NusA from the archaeon Halococcus morrhuae is a probable transcription termination protein. The site considered here was a mainly helical surface bordered by loops, where acidic and basic side chains lay among leucines. The binder was an antibody Fv, with residues numbered sequentially along its heavy and light chains.

Target sequence, possibly a single domain of the protein: MRVTLSDTALRHIALFEDVTGASAVDCLVDDDRVCFLVATGEMSDAIGPDGTTVEQVEERLDKRVSLVENADTAELFVANALAPAVVHNVTISENASTVAYAEVDRADTGVAIGRDGETIETARRLAERQFDIDDIELA

Starting Fv: VH: EVQLVQSGAEVKKPGSSVKVSCKASGYTFSRYNIGWVRQAPGQGLEWMGYILPSLGQTHYAQKFQGRVTITADESTTTAYMELSGLTSDDTAVYYCAREHYGSGFDYWGQGTTVTVSS VL: EIVLTQSPDFQSVTPKEKVTITCRASQRIGFYLHWYQQKPDQPPKLLIMYAQKSISGVPSRFSGSGSGTDFTLTINGLEAEDAGTYYCQQSYETPYTFGPGTKVDIK

Predicted starting complex, target first:
């Protein structure tokens, strides 16, 4: 299944890939930030030594950049999207809606939510786009 | 290695159409746009449009809208540009070129000379 | 559509000298500006992408600078093989546009 990418997202993905050498499969674009869904196994290329490569992307886009590593399963995907929070388990419930219940280490609840809720909100948007997950709840 | 190989030179009469092919190899065809750029004798470069092969999405320069059709065949990794209603002003070298969606054109075909004369 | 202008139209330059070519956009285009070299009867060759990023296989004497509306291509130590026409091109929005070109000859 292919995710629909806006013209802006395609241009940002191309710039990201040209600068980092890593591949991106999705891109969320906001006014002050961008999130790239990075191909599995390519996060170190995207970040670069001491974060210098992703900093080049931030400079050129003039936006804050966050990275999420893609995964083949919804459970691993949700855990990746909440990184660096420690996620002990993810359970997918499929009733009237599809909800991912992420068991996050209590010390990491703040990390999983992120500044102004950016991490959990980004995770929700990516999970919906990639896996048709309607919501993520922290347990 | 990345290569773009274009069809051969053509001589056309005014009012006719031309279709130029661009065979791509050495890379994942669906990951890059194929753009078409022409150059009249002694003149600069003029962008005509591009296609994203995986989606069939096209964008055309307004000057060519309605006369140009850009297509791609993923199974043969070949892009095509068809220009109709030819006039002598369409005499040019036509290039196909690859871009990573706004990255600049890093590989170019050898060019196809189209001459429109009565 | 976005208009690109280039200066100068033509330069005749002694080998080993520095060449500076400017490109100006009619609106802000960020870093979405690329530079090409074209020799007679050849397709253009990409030299610099995203205003400043070097291309593998392009000699280090070629560099790009600028962002926004004002961009510069510099050839630091011109060689005979560098004779040709140089174009800037924007990809900020469709239709993509090229500058009119700057011809560089060897004195």
């Amino acid at each position: 299944m292919r995710v629909t990418l806006s013209d802006t997202a395609l241009r940002h993905i191309a710039l990201f890939e040209d600068v980092t050498g890593a591949s991106a499969v999705d891109c969320l674009v906001d006014d002050d930030r961008v999130c790239f869904l990075v191909a599995t196994g390519e996060m170190s290329d995207a970040i670069g030594p001491d974060g210098t490569t992703v900093e080049q992307v931030e400079e050129r886009l003039d936006k804050r950049v966050s990275l999420v590593e893609n995964a083949d399963t919804a459970e691993l995907f949700v855990a990746n999207a909440l990184a660096p929070a420690v996620v002990h388990n993810v359970t997918i419930s499929e009733n009237a809606s599809t909800v991912a219940y992420a068991e996050v280490d209590r010390a990491d609840t703040g990390v999983a939510i992120g500044r102004d809720g950016e991490t959990i909100e980004t995770a929700r948007r990516l999970a919906e786009r990639q896996f048709d997950i309607d919501d993520i709840e922290l347990a | 290695e990345v290569q773009l190989v274009q069809s051969g030179a053509e001589v056309k009469k005014p009012g006719s159409s031309v279709k130029v092919s661009c065979k791509a190899s050495g890379y994942t065809f669906s990951r890059y746009n194929i753009g078409w750029v022409r150059q009249a004798p002694g003149q600069g470069l003029e962008w005509m449009g591009y296609i994203l092969p995986s989606l069939g999405q096209t964008h055309y320069a307004q000057k060519f809208q309605g006369r140009v059709t850009i297509t791609a065949d993923e199974s043969t990794t070949t892009a095509y540009m068809e220009l109709s209603g030819l006039t002598s002003d369409d005499t040019a070298v036509y290039y196909c070129a690859r871009e990573h969606y706004g990255s600049g054109f890093d590989y170019w075909g050898q060019g196809t000379t189209v001459t429109v004369s009565s | 559509e976005i208009v690109l202008t280039q200066s100068p139209d033509f330069q005749s330059v002694t080998p080993k000298e520095k060449v500076t070519i400017t490109c100006r956009a009619s609106q802000r285009i960020g870093f979405y500006l690329h530079w090409y070299q074209q020799k007679p009867d050849q397709p253009p060759k990409l030299l610099i992408m995203y205003a400043q990023k070097s291309i593998s296989g392009v000699p280090s004497r070629f560099s790009g600078s600028g962002s926004g509306t004002d961009f510069t291509l510099t050839i630091n130590g011109l060689e005979a093989e560098d004779a040709g026409t140089y174009y800037c091109q924007q990809s900020y929005e469709t239709p993509y546009t090229f500058g009119p070109g700057t011809k560089v000859d060897i004195k």

All structures and effects on binding described here came from computation rather than experiment.

## Design 1: heavy position 55

Heavy p.Leu55Tyr placed an aromatic ring in CDR-H2, where the leucine had made no lasting contact with the target. The mutation was probably disfavored by the calculation. The complex could not be modelled reliably, so no contact explained the result, and the starting Fv remained the working design.

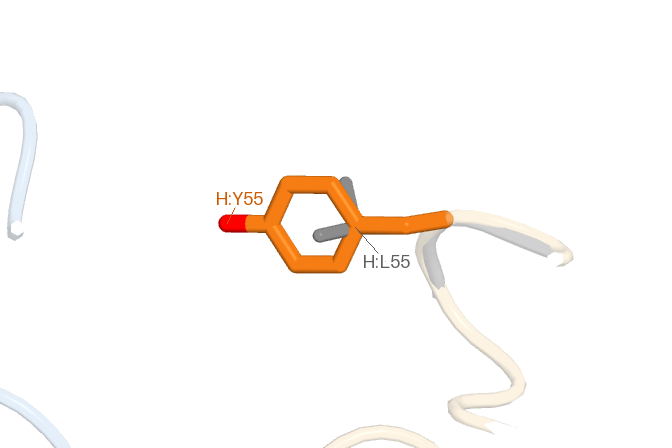
Heavy p.Leu55Tyr is shown with the old binder laid onto the new pose, the old side chain gray and the new one orange; target residues, blue in close-ups, are too distant to appear. Only one of the repeated predictions is pictured each time, with dashes for its possible hydrogen bonds; the discussion ignores those that don't recur across predictions.

## Design 2: light position 31

In CDR-L1, light p.Phe31Ser removed a ring that had rested against target Arg60. The calculation strongly favored this change, and it entered the working design.

Light Ser31 still lay against target Arg60, and their backbones now shared a hydrogen bond. Elsewhere, light Arg28 formed a salt bridge with target Asp62, heavy Tyr50 hydrogen-bonded to target Arg11, and light Tyr32 bonded to that arginine's backbone. Heavy Arg31 and His100 lost contacts with target Glu17. The smaller side chain may have let the Fv settle into a better overall fit.

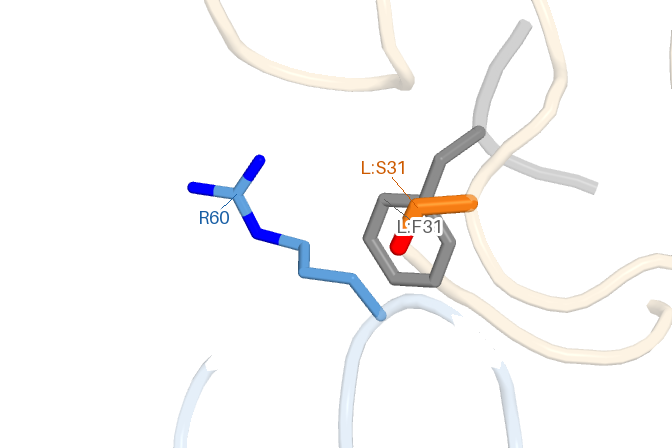
Light p.Phe31Ser is shown beside target Arg60.

## Design 3: lysine at heavy position 57

Heavy p.Gln57Lys added a positive charge to CDR-H2, replacing a glutamine with no consistent partner on the target. It was strongly disfavored by the calculation and was set aside. No dependable model of the complex emerged, leaving the cause unexplained.

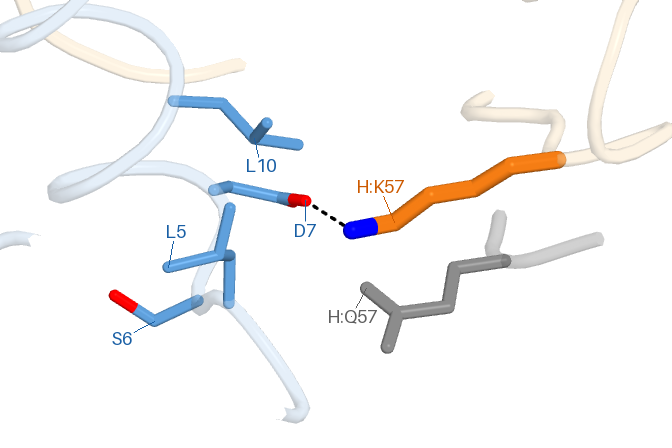
Heavy p.Gln57Lys is shown with target Leu5, Ser6, Asp7 and Leu10.

## Design 4: tyrosine at heavy position 57

The same unengaged glutamine became an aromatic residue in heavy p.Gln57Tyr. The calculation disfavored the mutation, and the working design kept glutamine.

The new ring packed against target Leu10, but target Arg11 lost its hydrogen bond from heavy Tyr50 and its packing with light Tyr32 and Tyr96. A hydrophobic contact at the edge apparently did not repay the disturbance around the arginine.

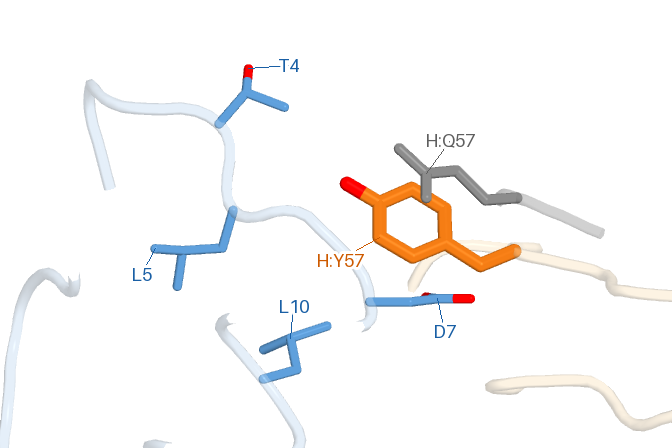
Heavy p.Gln57Tyr appears with target Thr4, Leu5, Asp7 and Leu10.

## Design 5: light position 32

Light p.Tyr32Val shortened a CDR-L1 side chain that had lain against target Arg11, His12, Leu15 and Leu61, hydrogen-bonding to His12 and to the backbone of Arg11. This design was heavily disfavored by the calculation and went no further.

Valine only grazed target Leu15 and Arg60. The backbone hydrogen bonds from light Ser91 and Tyr92 to target Arg11 also disappeared, although CDR-H2 gained contacts. Lacking both the reach and the hydroxyl of tyrosine, valine probably could neither fill the space nor support the surrounding polar network.

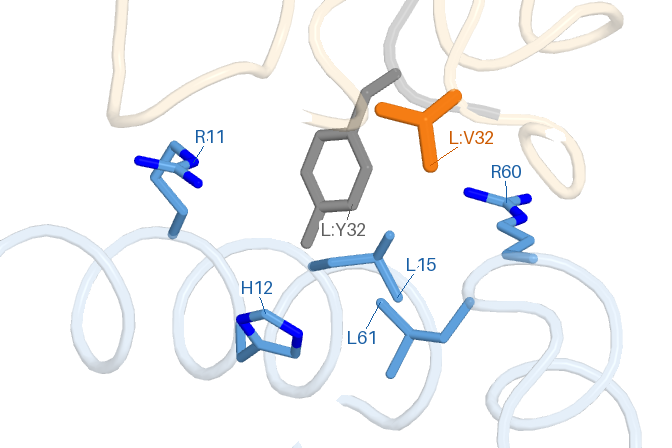
Light p.Tyr32Val is shown among target Arg11, His12, Leu15, Arg60 and Leu61.

## Design 6: arginine at heavy position 57

Heavy p.Gln57Arg again replaced the glutamine that lacked a stable target contact. It was favored by the calculation and was carried forward.

The arginine formed a salt bridge with target Asp7 and a hydrogen bond to the backbone of target Leu5. Since lysine had fared so poorly, positive charge alone could not account for the gain. The longer reach of arginine and its flat guanidinium group, which donates hydrogen bonds in several directions, probably suited this arrangement of partners.

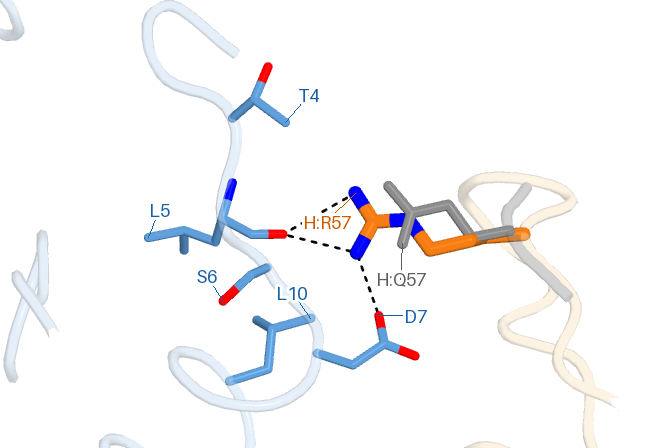
Heavy p.Gln57Arg is drawn with target Thr4, Leu5, Ser6, Asp7 and Leu10.

## Design 7: light positions 28 and 49

Light p.Arg28Tyr + p.Met49Asp altered a CDR-L1 arginine that had been salt-bridged to target Asp62 and a framework methionine that had just reached target Asp18. The pair was disfavored by the calculation, and neither mutation was kept.

Light Tyr28 made only glancing contact with target Asp62, while light Asp49 brought a negative charge close to target Asp18. Light Ser31 also lost its hold on target Arg60. Both the missing salt bridge and the repulsion between carboxylates were plausible causes, but their effects could not be separated.

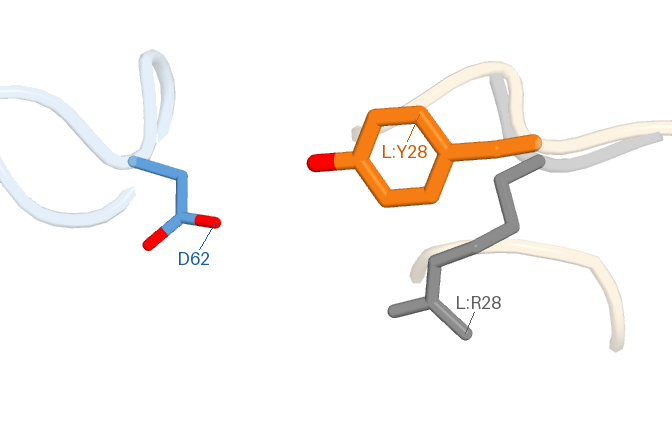
Light p.Arg28Tyr is shown near target Asp62, with the old binder laid onto the new pose.

## Design 8: light position 30

Light p.Gly30Asp added an acidic side chain where CDR-L1 had brushed target Arg60, Leu61 and Asp62. The calculation disfavored it, so glycine stayed.

The aspartate lightly touched target Arg60 and Leu61 without forming a salt bridge. Heavy Arg31 regained its bridge to target Glu17, but heavy Tyr50 lost its hydrogen bonds to target Asp7 and Arg11. An unpaired carboxylate near target Asp62, or the loss of glycine's flexibility, may have shifted the fit.

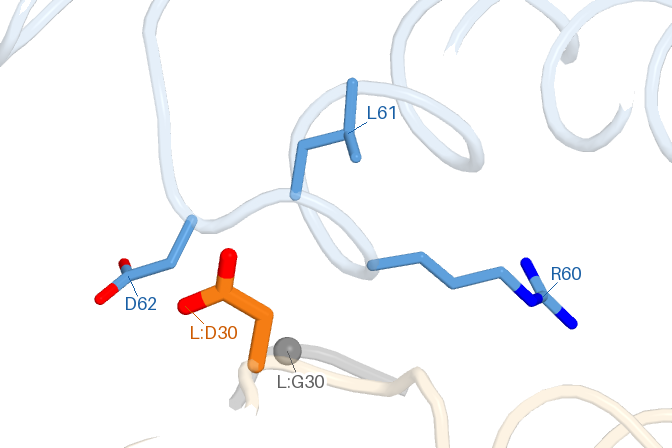
Light p.Gly30Asp appears beside target Arg60, Leu61 and Asp62.

## Design 9: light positions 32 and 92

In light p.Tyr32Ile + p.Tyr92Gln, the first mutation removed the ring seated among target Arg11, His12, Leu15 and Leu61. The second changed a CDR-L3 residue whose backbone had hydrogen-bonded to target Arg11. The combination was strongly disfavored by the calculation and was dropped.

Light Ile32 packed only against target Leu15, and light Gln92 scarcely reached target Arg11. The result resembled that of valine at light position 32, suggesting again that a branched aliphatic side chain could not replace the tyrosine, though the glutamine may have contributed.

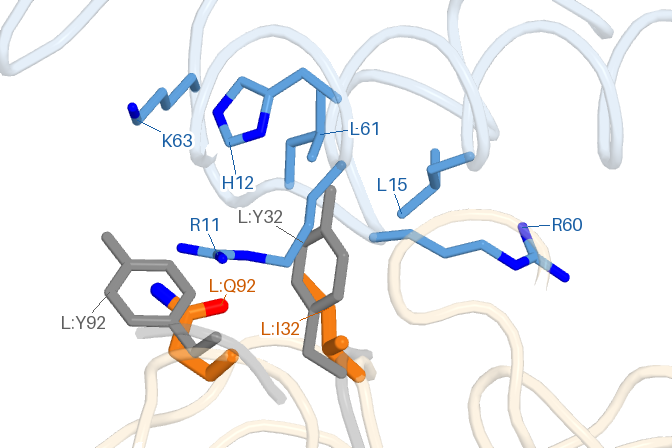
Light p.Tyr32Ile + p.Tyr92Gln is shown with target Arg11, His12, Leu15, Arg60, Leu61 and Lys63.

## Design 10: heavy position 59 and light position 49

Heavy p.His59Arg + light p.Met49Lys replaced a CDR-H2 histidine that had touched and hydrogen-bonded to target Asp7, along with the methionine at the fringe of target Asp18. Favored by the calculation, this became the working design.

Heavy Arg59 formed a salt bridge with target Asp7, and light Lys49 formed one with target Asp18. Better charge pairing probably explained the gain, although neither mutation was tested alone. That reading also fitted the poorer outcome of the design carrying aspartate at light position 49.

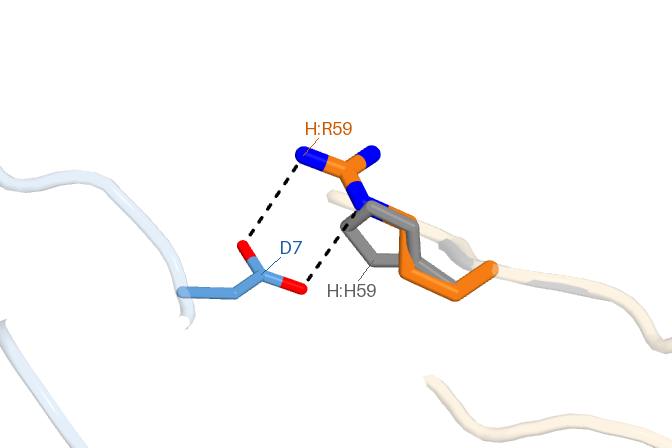
Heavy p.His59Arg is shown next to target Asp7.

## Design 11: heavy positions 52 and 100

Heavy p.Leu52Ile + p.His100Tyr changed residues in marginal contact, the CDR-H2 leucine with target Leu10 and the CDR-H3 histidine with target Ala14. The calculation slightly favored the pair, and both mutations were retained.

Heavy Ile52 only skimmed target Asp7 and Leu10, whereas heavy Tyr100 packed against target Ala14. Light Tyr96 also came back against target Arg11. Covering the alanine's methyl group with a larger ring may have helped, but the small gain could not be assigned to either mutation.

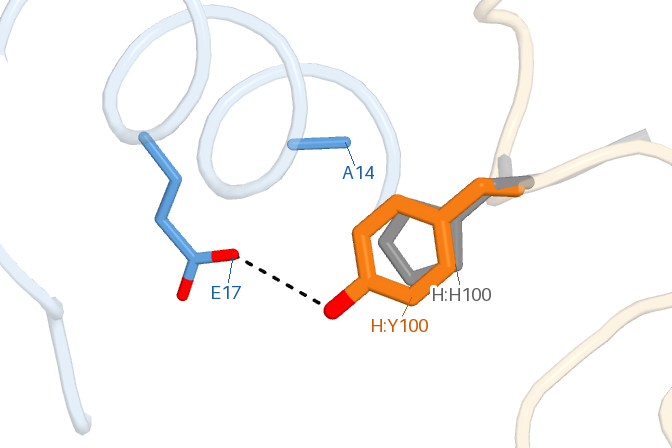
Heavy p.His100Tyr is drawn with target Ala14 and Glu17.

## Design 12: light position 92

Light p.Tyr92Trp enlarged the ring of a residue that had engaged target Arg11 through its own backbone. The calculation was essentially indifferent, and tyrosine stayed in the working design.

Tryptophan preserved the backbone hydrogen bond and added packing against target Leu61 and Lys63. The main chain seemed to supply the important interaction here, since the extra contact brought no clear predicted benefit.

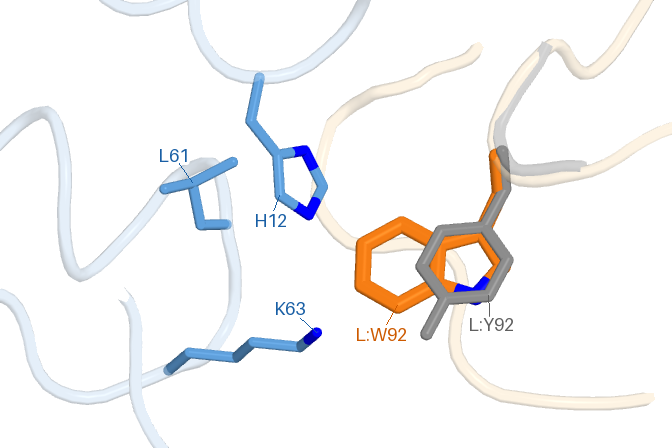
Light p.Tyr92Trp appears with target His12, Leu61 and Lys63.

## Design 13: heavy position 52 and light position 91

Heavy p.Ile52Leu + light p.Ser91Asn restored leucine where isoleucine had grazed target Asp7 and Leu10, and enlarged a CDR-L3 serine whose backbone had bonded to target Arg11. The calculation disfavored this design by a wide margin, and it was not adopted.

There was no trustworthy model from which to read contacts. Because leucine had been tolerated earlier, suspicion fell on the asparagine, which may have crowded target Arg11, but it was never tested alone.

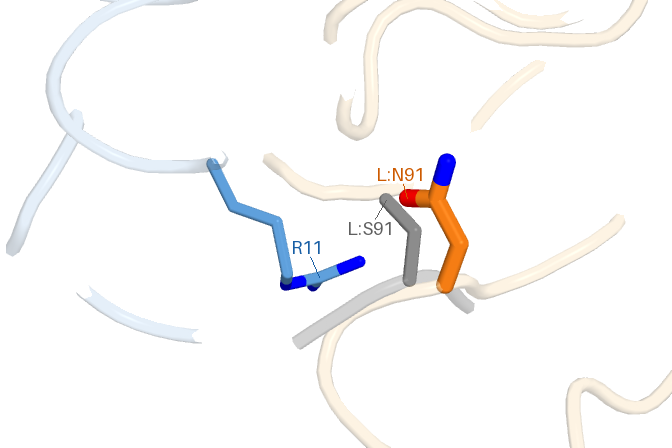
Light p.Ser91Asn is shown beside target Arg11.

## Design 14: light positions 31 and 53

Light p.Ser31Trp + p.Lys53Trp replaced the serine lying against target Arg60 and a CDR-L2 lysine that had been salt-bridged to target Asp18. The pair was disfavored by the calculation, leaving the working design unchanged.

Light Trp31 kept both the packing and the backbone hydrogen bond with target Arg60, so bulk did not itself prevent that bond. Light Trp53 lay against target Asp18 and Val19 but offered no opposing charge, and light Tyr32 lost its bond to the backbone of target His12. The missing salt bridge, the accommodation of large rings, or both may have been responsible.

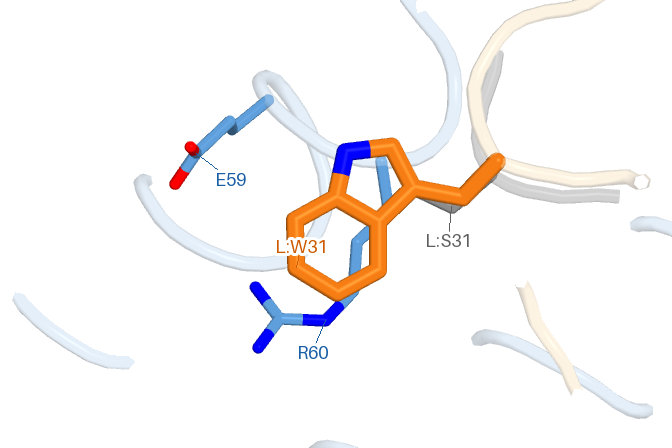
Light p.Ser31Trp is drawn with target Glu59 and Arg60.

## The resulting Fv and its interface

Design 11 was the best of the series and was strongly favored by the calculation over the start. It carried heavy p.Leu52Ile + p.Gln57Arg + p.His59Arg + p.His100Tyr and light p.Phe31Ser + p.Met49Lys.

Final Fv: VH: EVQLVQSGAEVKKPGSSVKVSCKASGYTFSRYNIGWVRQAPGQGLEWMGYIIPSLGRTRYAQKFQGRVTITADESTTTAYMELSGLTSDDTAVYYCAREYYGSGFDYWGQGTTVTVSS VL: EIVLTQSPDFQSVTPKEKVTITCRASQRIGSYLHWYQQKPDQPPKLLIKYAQKSISGVPSRFSGSGSGTDFTLTINGLEAEDAGTYYCQQSYETPYTFGPGTKVDIK

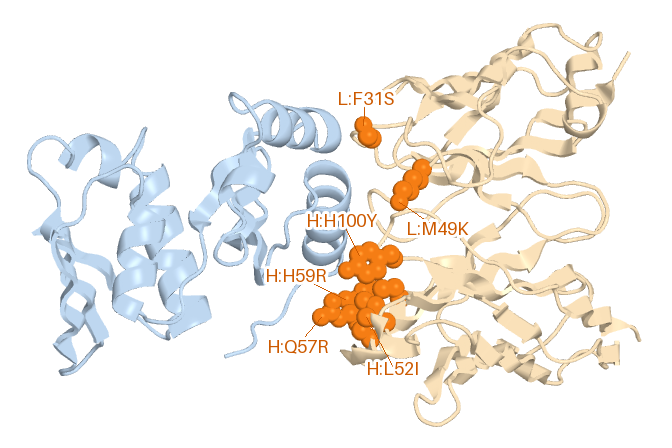
The whole final complex is shown with the target pale blue, the binder pale orange and the side chains that differ from the start as orange spheres.

The predictions favored a binder that surrounded target Arg11 with tyrosines and backbone hydrogen bonds. Light Tyr32 was central, reaching target His12, Leu15 and Leu61 as well, and was joined by heavy Tyr50 and Tyr101, light Tyr96, and the backbones of light Ser91 and Tyr92. Nearby, heavy Tyr100 covered target Ala14, and light Tyr50 lay on target Leu15 and Asp18. Against target Arg60, a small serine at light position 31 was much preferred to phenylalanine.

Around this center, the favored designs met the target's aspartates with basic side chains: heavy Arg57 and Arg59 for target Asp7, light Lys49 and Lys53 for target Asp18, and light Arg28 for target Asp62. The predictions argued against aliphatic replacements for light Tyr32, lysine or tyrosine at heavy position 57, and designs that put acids near the target's aspartates or traded salt bridges for aromatic rings. Added packing at the rim offered little when the contacts around target Arg11 suffered.